The target is a nucleoside diphosphate hydrolase from Entomoplasmataceae, possibly a single domain of it: MEILDLYDCNKIKTGKTMIRGEKVPNGYYRLVVKIAIFNSRNEMLIQRINKSPSYPSIFKWFDKWDISVSGSATTGDNSWQAAQREVKEELGLIISFENQVPKMSFTWSDGFIDIYIKENFDVDLKTLTLQPEEVAEVKWASKEQVLNLISKKEFVAWKPEIIELLFKRDSKDGTLNIKK

The starting binder is a 125-residue nanobody (VHH): QVQLVESGGGSVQAGGSLRLSCAASGSVSDLDVMGWFRQAPGKEREGVAALIISDGPTYYANSVKGRFTVSLDNAKNTVYLQMNSLKPEDTALYYCAAVEDDGWPFGPRDATFYWGQGTQVTVSA

Predicted structure:
Amino acid sequence: MEILDLYDCNKIKTGKTMIRGEKVPNGYYRLVVKIAIFNSRNEMLIQRINKSPSYPSIFKWFDKWDISVSGSATTGDNSWQAAQREVKEELGLIISFENQVPKMSFTWSDGFIDIYIKENFDVDLKTLTLQPEEVAEVKWASKEQVLNLISKKEFVAWKPEIIELLFKRDSKDGTLNIKK
Amino acid sequence: QVQLVESGGGSVQAGGSLRLSCAASGSVSDLDVMGWFRQAPGKEREGVAALIISDGPTYYANSVKGRFTVSLDNAKNTVYLQMNSLKPEDTALYYCAAVEDDGWPFGPRDATFYWGQGTQVTVSA
């Protein structure tokens, strides 16, 4: 049973908590962290979500692909602490995000989503220690492969525009890069 | 918000049949999965059957495969559980559940469930 901190609409911890998986109380927000890991060939590490014993009736739903890591910040985490913890727990990787701000942040009706990016991470995927209860398998995927999985409903339903932004994150000074 | 109302529970002899209904109302267009859970006295709640609304795949617990069938009436936003060849061990409080597919914001591991209040099924030996 995991306990989550609740935030107000200004992304400030309220001192109240909730049990993960229960409805977020009206007027409160939780924090989700997401991590996209890229190798030097601009391929994203993607994971296939393992079945949860708590949700046998939605097995098909949990058999989808997702970005490298996604998870909830738990009580006591700040954003980058949650990102580091989730990468280690799910993939067995030690990647520092210490004191970094997320590359992208989004506000949702009952939560905040902080996205961290690790670039040029050329690891042999066979050396990863996957958390067997949460991660069924991993692979490197191109942008086109990810978008194809989304179109077939075999990937978490990310907006394609956000996936494209994650892959084209190399814009100089925040401006659009015209194709060379 | 989604509201779920179960009906169709009751008492039946072993070998008999019951059909449970769950009507969904409110913001139902965002629902991805509907299904049934049950809780017997002194046991943890367990999944029984589920249906993915958009493309219709069904899932069953091993203990009910071949005996139970989940189905959906999209026109009525109602999911059904047809329970055949009932056994005393099927006696439980049966809950309808629904899950929204918010997609990328929270993902499957942090899904929010909507729950009905439950309907009792009692199977006599």

The site spans helical residues of the target (P56 to W61, E86, E90), strands (R30, K34, Q47, I49, F106, I113) and loops (R20 to K23, Y55, D66, W108 to D110, E134, W158). Numbering is sequential along each chain, without an antibody scheme. All structures and binding effects are computational predictions, and none was measured. Mutations are always in the binder, and each mutant is built on the running best, initially the starting nanobody.

D101E lengthens an acidic side chain in CDR3. The starting binder has no reliable pose, so D101 has no assignable partners. The model suggests that the mutation leaves binding essentially unchanged. The pose remains undefined, and D101 is retained.

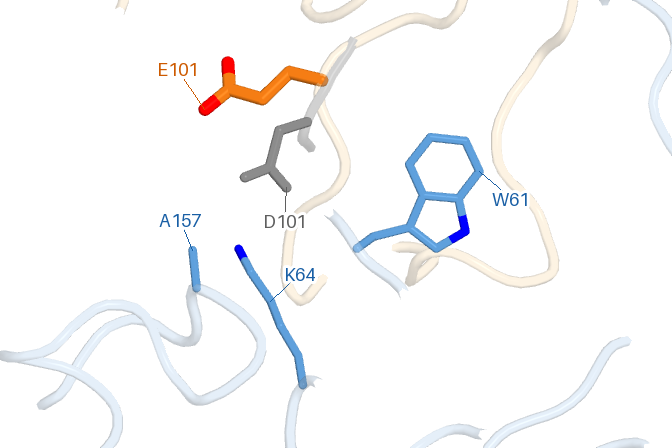
D101E near target W61, K64 and A157, with the old side chain gray, the new one orange and target residues blue. The close-ups each come from a single predicted structure, whose polar contacts are dashed; a bond that most other predictions lack is treated as absent in the text.

G107R+K109 placement is explored by the mutant G107R+R109K, which alters two CDR3 residues that likewise lack defined contacts. With both included, the binder is predicted to outbind the running best by a wide margin, and it takes over that role. R107 forms salt bridges with target D66 and E90 and hydrogen-bonds to Q47 and the I67 backbone. K109 pairs with target E86, E90 and E134, despite lying near R20. Two cations in this acidic pocket probably anchor the loop, although neither mutation is tested alone.

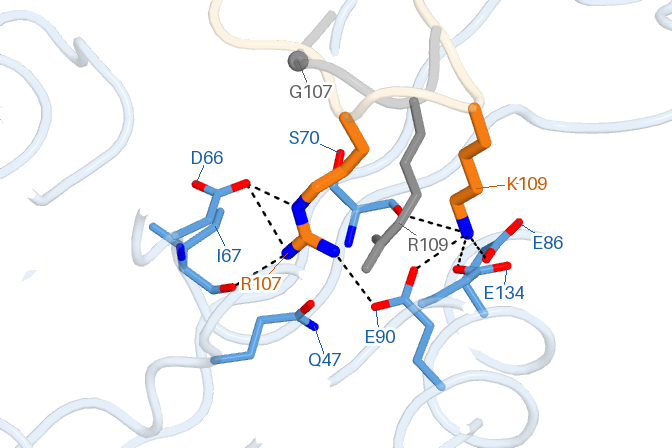
G107R+R109K with target Q47, D66, E86, E90 and E134.

D102R+P108A replaces a CDR3 aspartate that grazes target R30 and W108, and a proline resting on target Y55 and W61. The predicted verdict is a severely impaired binder. No reliable pose survives. Either repulsion from target R30 or the loss of proline's rigidity and packing could be responsible.

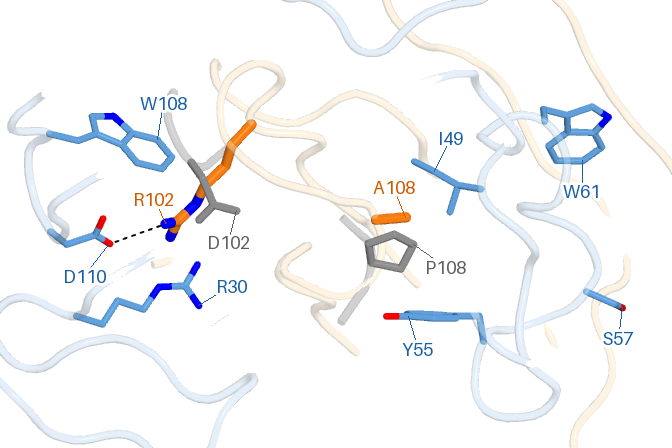
D102R+P108A with target R30, Y55, W61 and W108.

G103D+F106I changes a CDR3 glycine with no stable contact and a phenylalanine that lies against target V32, W108 and I113, its backbone bonded to W61. This mutant is expected to bind more avidly and becomes the running best. D103 hydrogen-bonds to target S109, while I106 keeps the backbone bond and packs against target W61 and W108. The added polar contact, a better hydrophobic fit, or both may account for the gain.

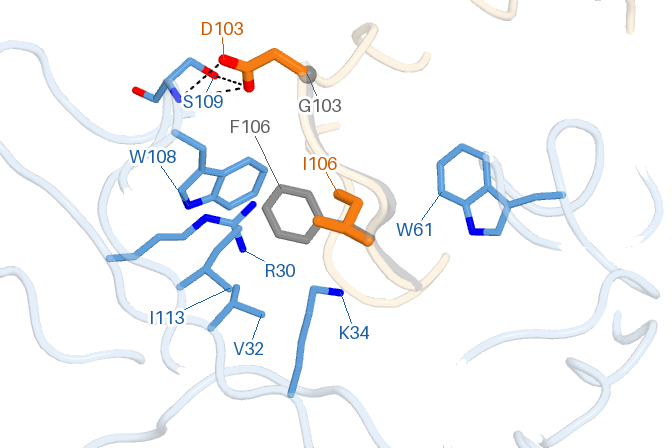
G103D+F106I with target V32, W61, W108, S109 and I113.

R107F+P108H removes the arginine paired with target D66 and E90, along with the proline that now contacts target I49, Y55, S57 and W61. The modeled complex indicates much looser binding. The pose shifts, F107 settles by target V32, W108 and I113, and H108 retains only W61. An aromatic ring cannot replace salt bridges, which plausibly contributes, though the proline is lost too.

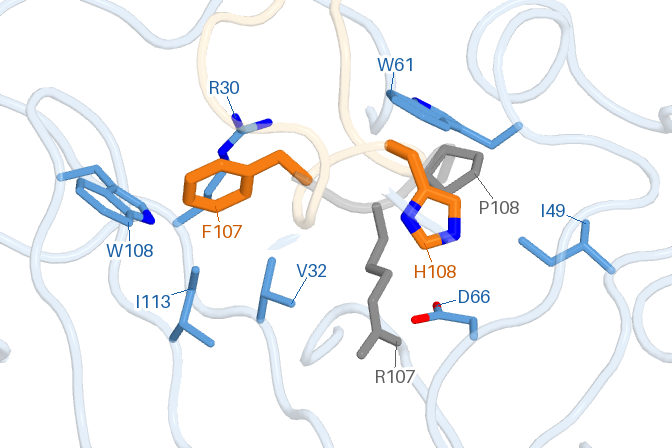
R107F+P108H with target V32, I49, W61, D66, W108 and I113, the old binder overlaid on the new pose.

P108R changes the proline alone, giving up a ring that sits among target I49, Y55, S57 and W61. With this mutation, the binder is predicted to fall far short of the running best. R108 touches only target Y55, the pose moves, and binder A50 and Y59 lose target F59. A long, charged side chain appears ill suited to this compact, largely hydrophobic niche.

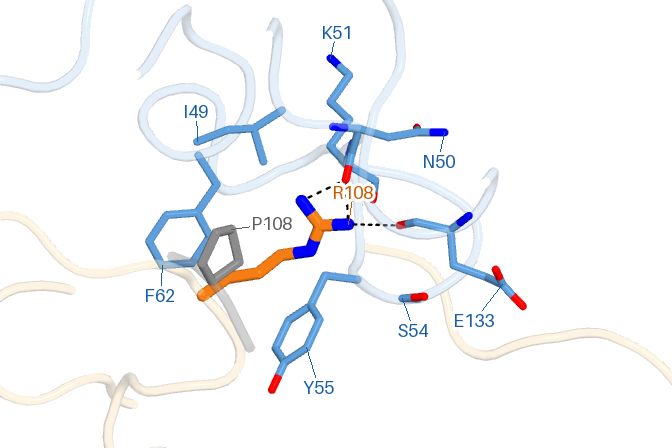
P108R with target I49, Y55 and F62.

I106D puts a carboxylate in place of the isoleucine that contacts target W61 and W108. The computed verdict is a greatly weakened binder. D106 gains a salt bridge with target R30 but loses both tryptophans, including the backbone bond to W61, and binder F37 and A50 leave target F59. The ion pair apparently cannot repay the lost nonpolar packing.

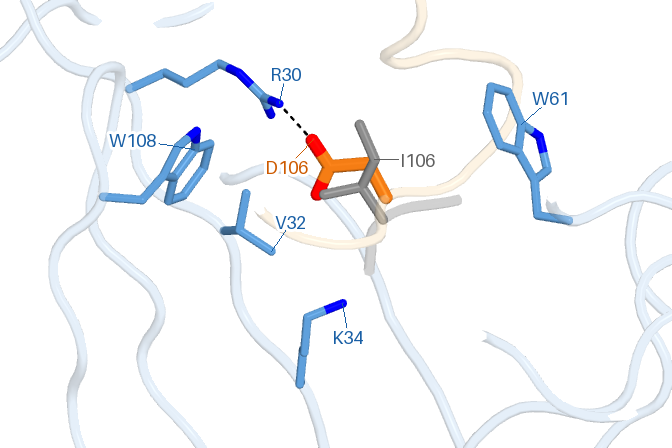
I106D with target R30, W61 and W108.

I106H+K109F exchanges the same isoleucine, between target W61 and W108, and the lysine that bridges target E86, E90 and E134. The mutant is predicted to bind far less avidly than the running best. It has no dependable pose. Removing a cation from the acidic pocket is a likely cause, but the more polar residue at 106 may share the blame.

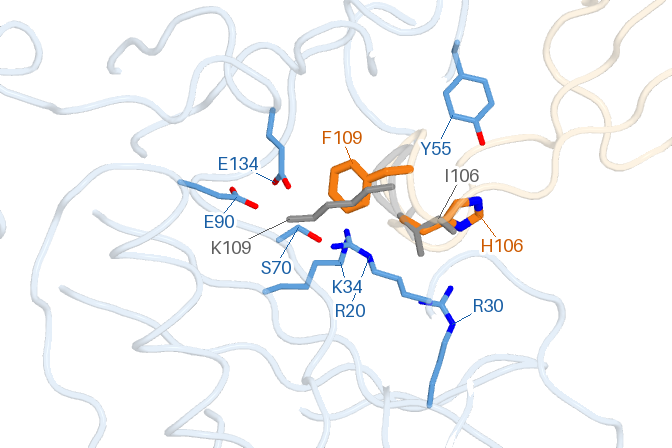
I106H+K109F with target R20, Y55, E90 and E134.

Y59M+D102T alters a CDR2 tyrosine lying on target F59 and an aspartate that touches target W108 close to the like-charged target D110. The model suggests no real change in binding, so the running best stands. M59 contacts target I58 and F59, while T102 only brushes W108. Neither original side chain seems essential, unless the two effects cancel.

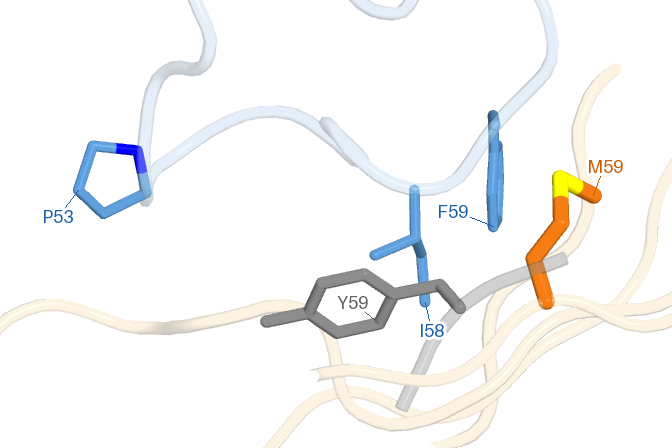
Y59M with target P53, I58 and F59.

A97E+P108V replaces a CDR3 alanine that touches target P56 and the proline among target I49, Y55, S57 and W61. A binder carrying both is expected to track the running best closely, and it is not adopted. E97 makes only glancing contacts, and V108 packs on target W61 alone. Valine may be an adequate substitute because it is small and nonpolar, though the reduced contacts do not explain the parity.

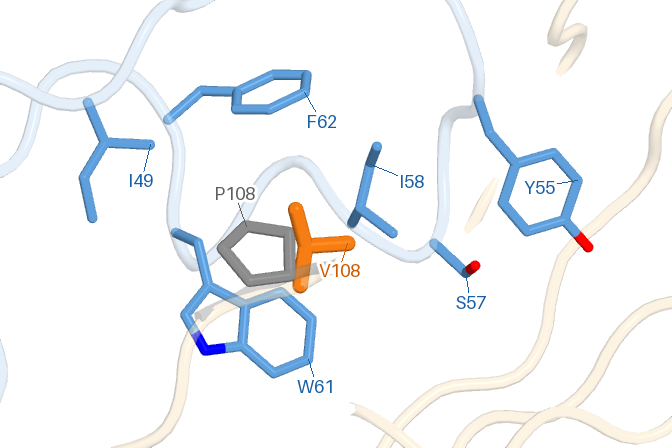
P108V with target I49, Y55, S57 and W61.

I106E+R107T changes the isoleucine against target W61 and W108 and the arginine bound to target D66 and E90. The prediction is a heavily impaired binder. In a shifted pose, both new residues merely skim the surface around target K34, and binder P105 loses its backbone bond to that lysine. Giving up hydrophobic packing and salt bridges together probably dislodges the loop.

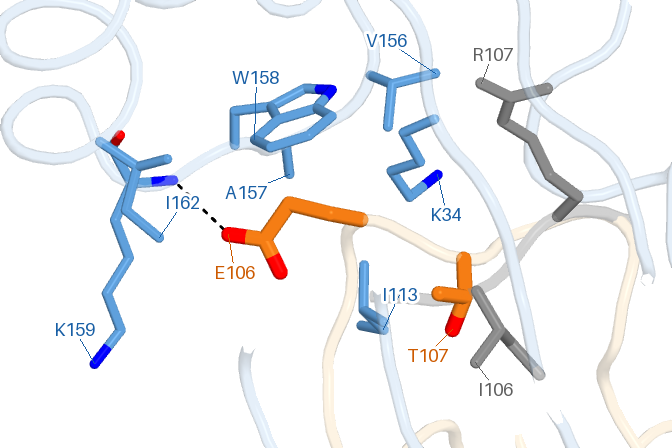
I106E+R107T with target K34, I113, V156 and A157, the old binder overlaid on the new pose.

Y59L+D110L substitutes the tyrosine on target F59 and a CDR3 aspartate that hydrogen-bonds to target S72 and, through its backbone, to R30. The mutant is expected to bind much less avidly. L59 makes little contact, while L110 keeps the backbone bond and packs on target V32, G71 and S72 without the hydrogen bond to the serine. Since methionine is tolerated at 59, the loss of binder D110 is the likelier cause, but it is not isolated.

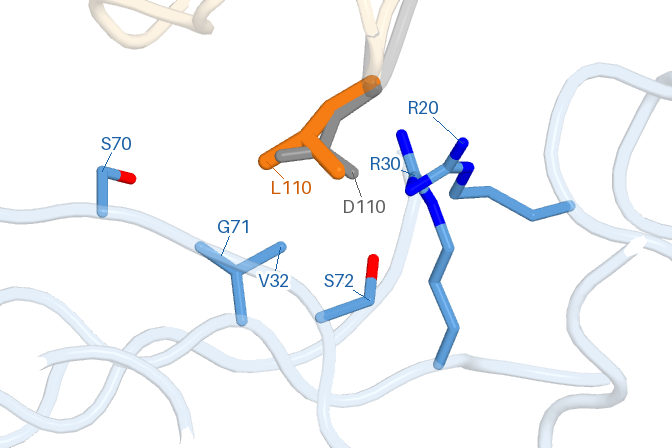
D110L with target R30, V32, G71 and S72.

P108W+A111H enlarges the proline in the niche by target I49 and Y55 and a CDR3 alanine that scarcely reaches target G21 and S57. The modeled complex points to looser binding. W108 of the binder lies against target Y55, W61 and F62, and H111 against W61, but binder A97 and V99 lose target P56. The added bulk may displace neighboring parts of the interface.

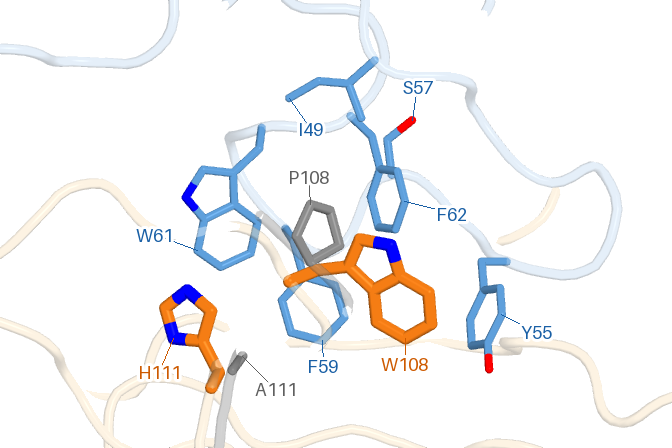
P108W+A111H with target Y55, S57, W61 and F62.

Y59R introduces a positive charge where the tyrosine rests on target F59. With it, the binder is predicted to match the running best, which is kept. R59 still packs on target F59 and hydrogen-bonds to its backbone, but it also approaches target K64. The new bond and the repulsion may offset each other at an otherwise permissive position.

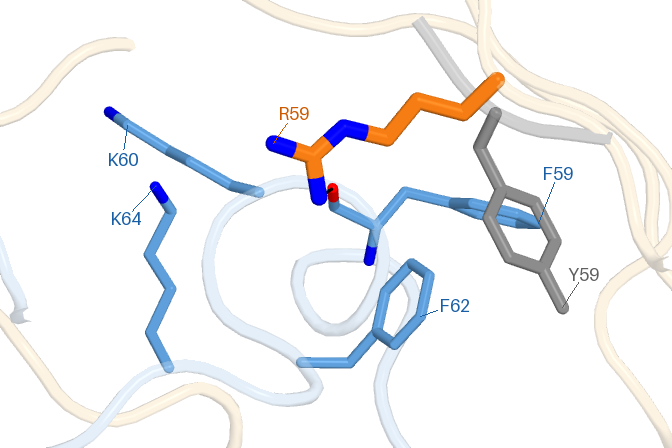
Y59R with target F59, K60, F62 and K64, the old binder overlaid on the new pose.

A111L extends the alanine that lies at the limit of contact with target G21 and S57. The predicted verdict is an improved binder, and the mutant becomes the running best. L111 packs against target S57 and K60, while binder Y59 gains target F62 and D103 gains target W108. Leucine probably fills space that alanine leaves open, meeting the aliphatic part of the lysine.

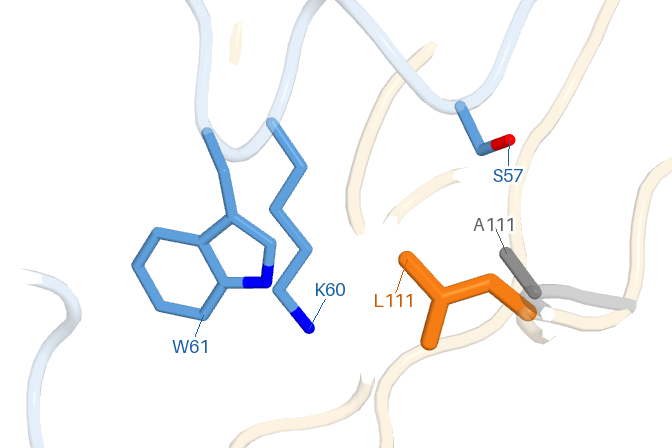
A111L with target S57, K60 and W61.

D101F+I106L replaces an aspartate now paired with target K60 and the isoleucine that packs on target W108 and bonds through its backbone to W61. The mutant is predicted to bind far less avidly. F101 lies on target W61, and L106 touches target V32 and W108 without the backbone bond. Both binder D101 and D32 lose their salt bridges to target K60. That loss may dominate, though the altered branching at 106 could also matter.

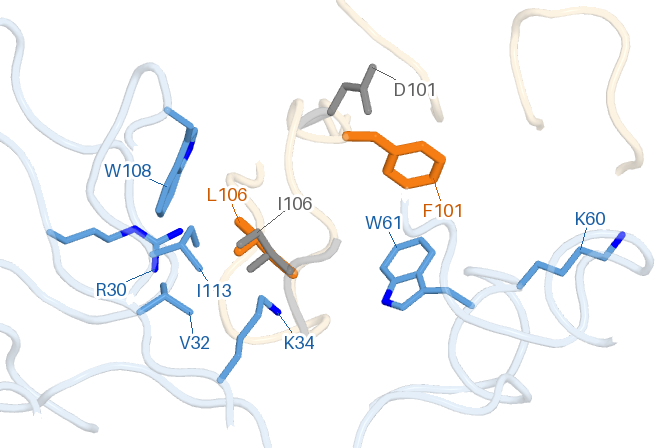
D101F+I106L with target V32, K60, W61 and W108.

W104F+T112N shrinks a CDR3 tryptophan surrounded by target F106, W108, I113, W158 and I162, and changes a threonine that touches target K23. The model suggests weaker binding than for the running best. F104 keeps the same neighbors and adds target K34, and N112 hydrogen-bonds to target D110 and the E22 backbone, but binder I106 loses its bond to target W61. The smaller ring may fill the pocket less well, although the contacts do not settle which mutation is costly.

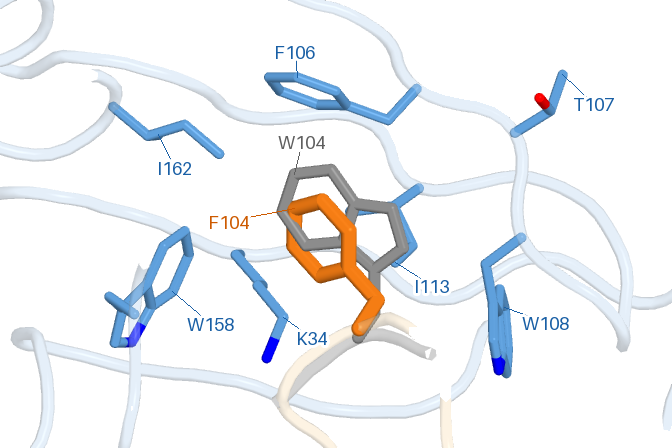
W104F with target K34, F106, W108, I113, W158 and I162.

The best design overall carries G103D+F106I+G107R+R109K+A111L. It has a confidently modeled interface and is predicted to bind far better than the starting nanobody: QVQLVESGGGSVQAGGSLRLSCAASGSVSDLDVMGWFRQAPGKEREGVAALIISDGPTYYANSVKGRFTVSLDNAKNTVYLQMNSLKPEDTALYYCAAVEDDDWPIRPKDLTFYWGQGTQVTVSA

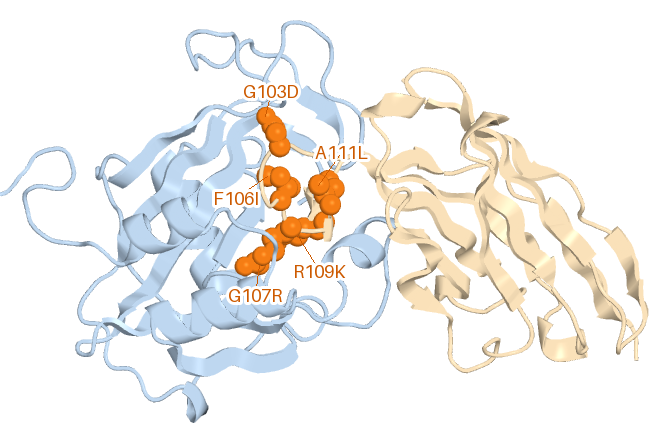
The final complex, with the target pale blue, the binder pale orange and the side chains that differ from the start as orange spheres.

The predictions favor a binder whose CDR3 meets both the charged and the hydrophobic parts of this site. Cations at binder 107 and 109 suit the pocket formed by target D66, E86, E90 and E134. A large aromatic at 104 suits the patch around target F106 and W158, isoleucine at 106 suits target W108, and proline, or possibly valine, fits at 108. Leucine at 111 adds packing on target S57 and K60. Around this core, the favored design has aspartates at binder 101, 103 and 110, facing target K60, S109 and S72 respectively, though their support comes from paired mutations. Binder 59 accepts varied chemistry, and 97 and 102 appear to allow some change. The predictions argue against an acid at 106, a long or bulky residue at 108, and exchanging the interface's established salt bridges for nonpolar contacts.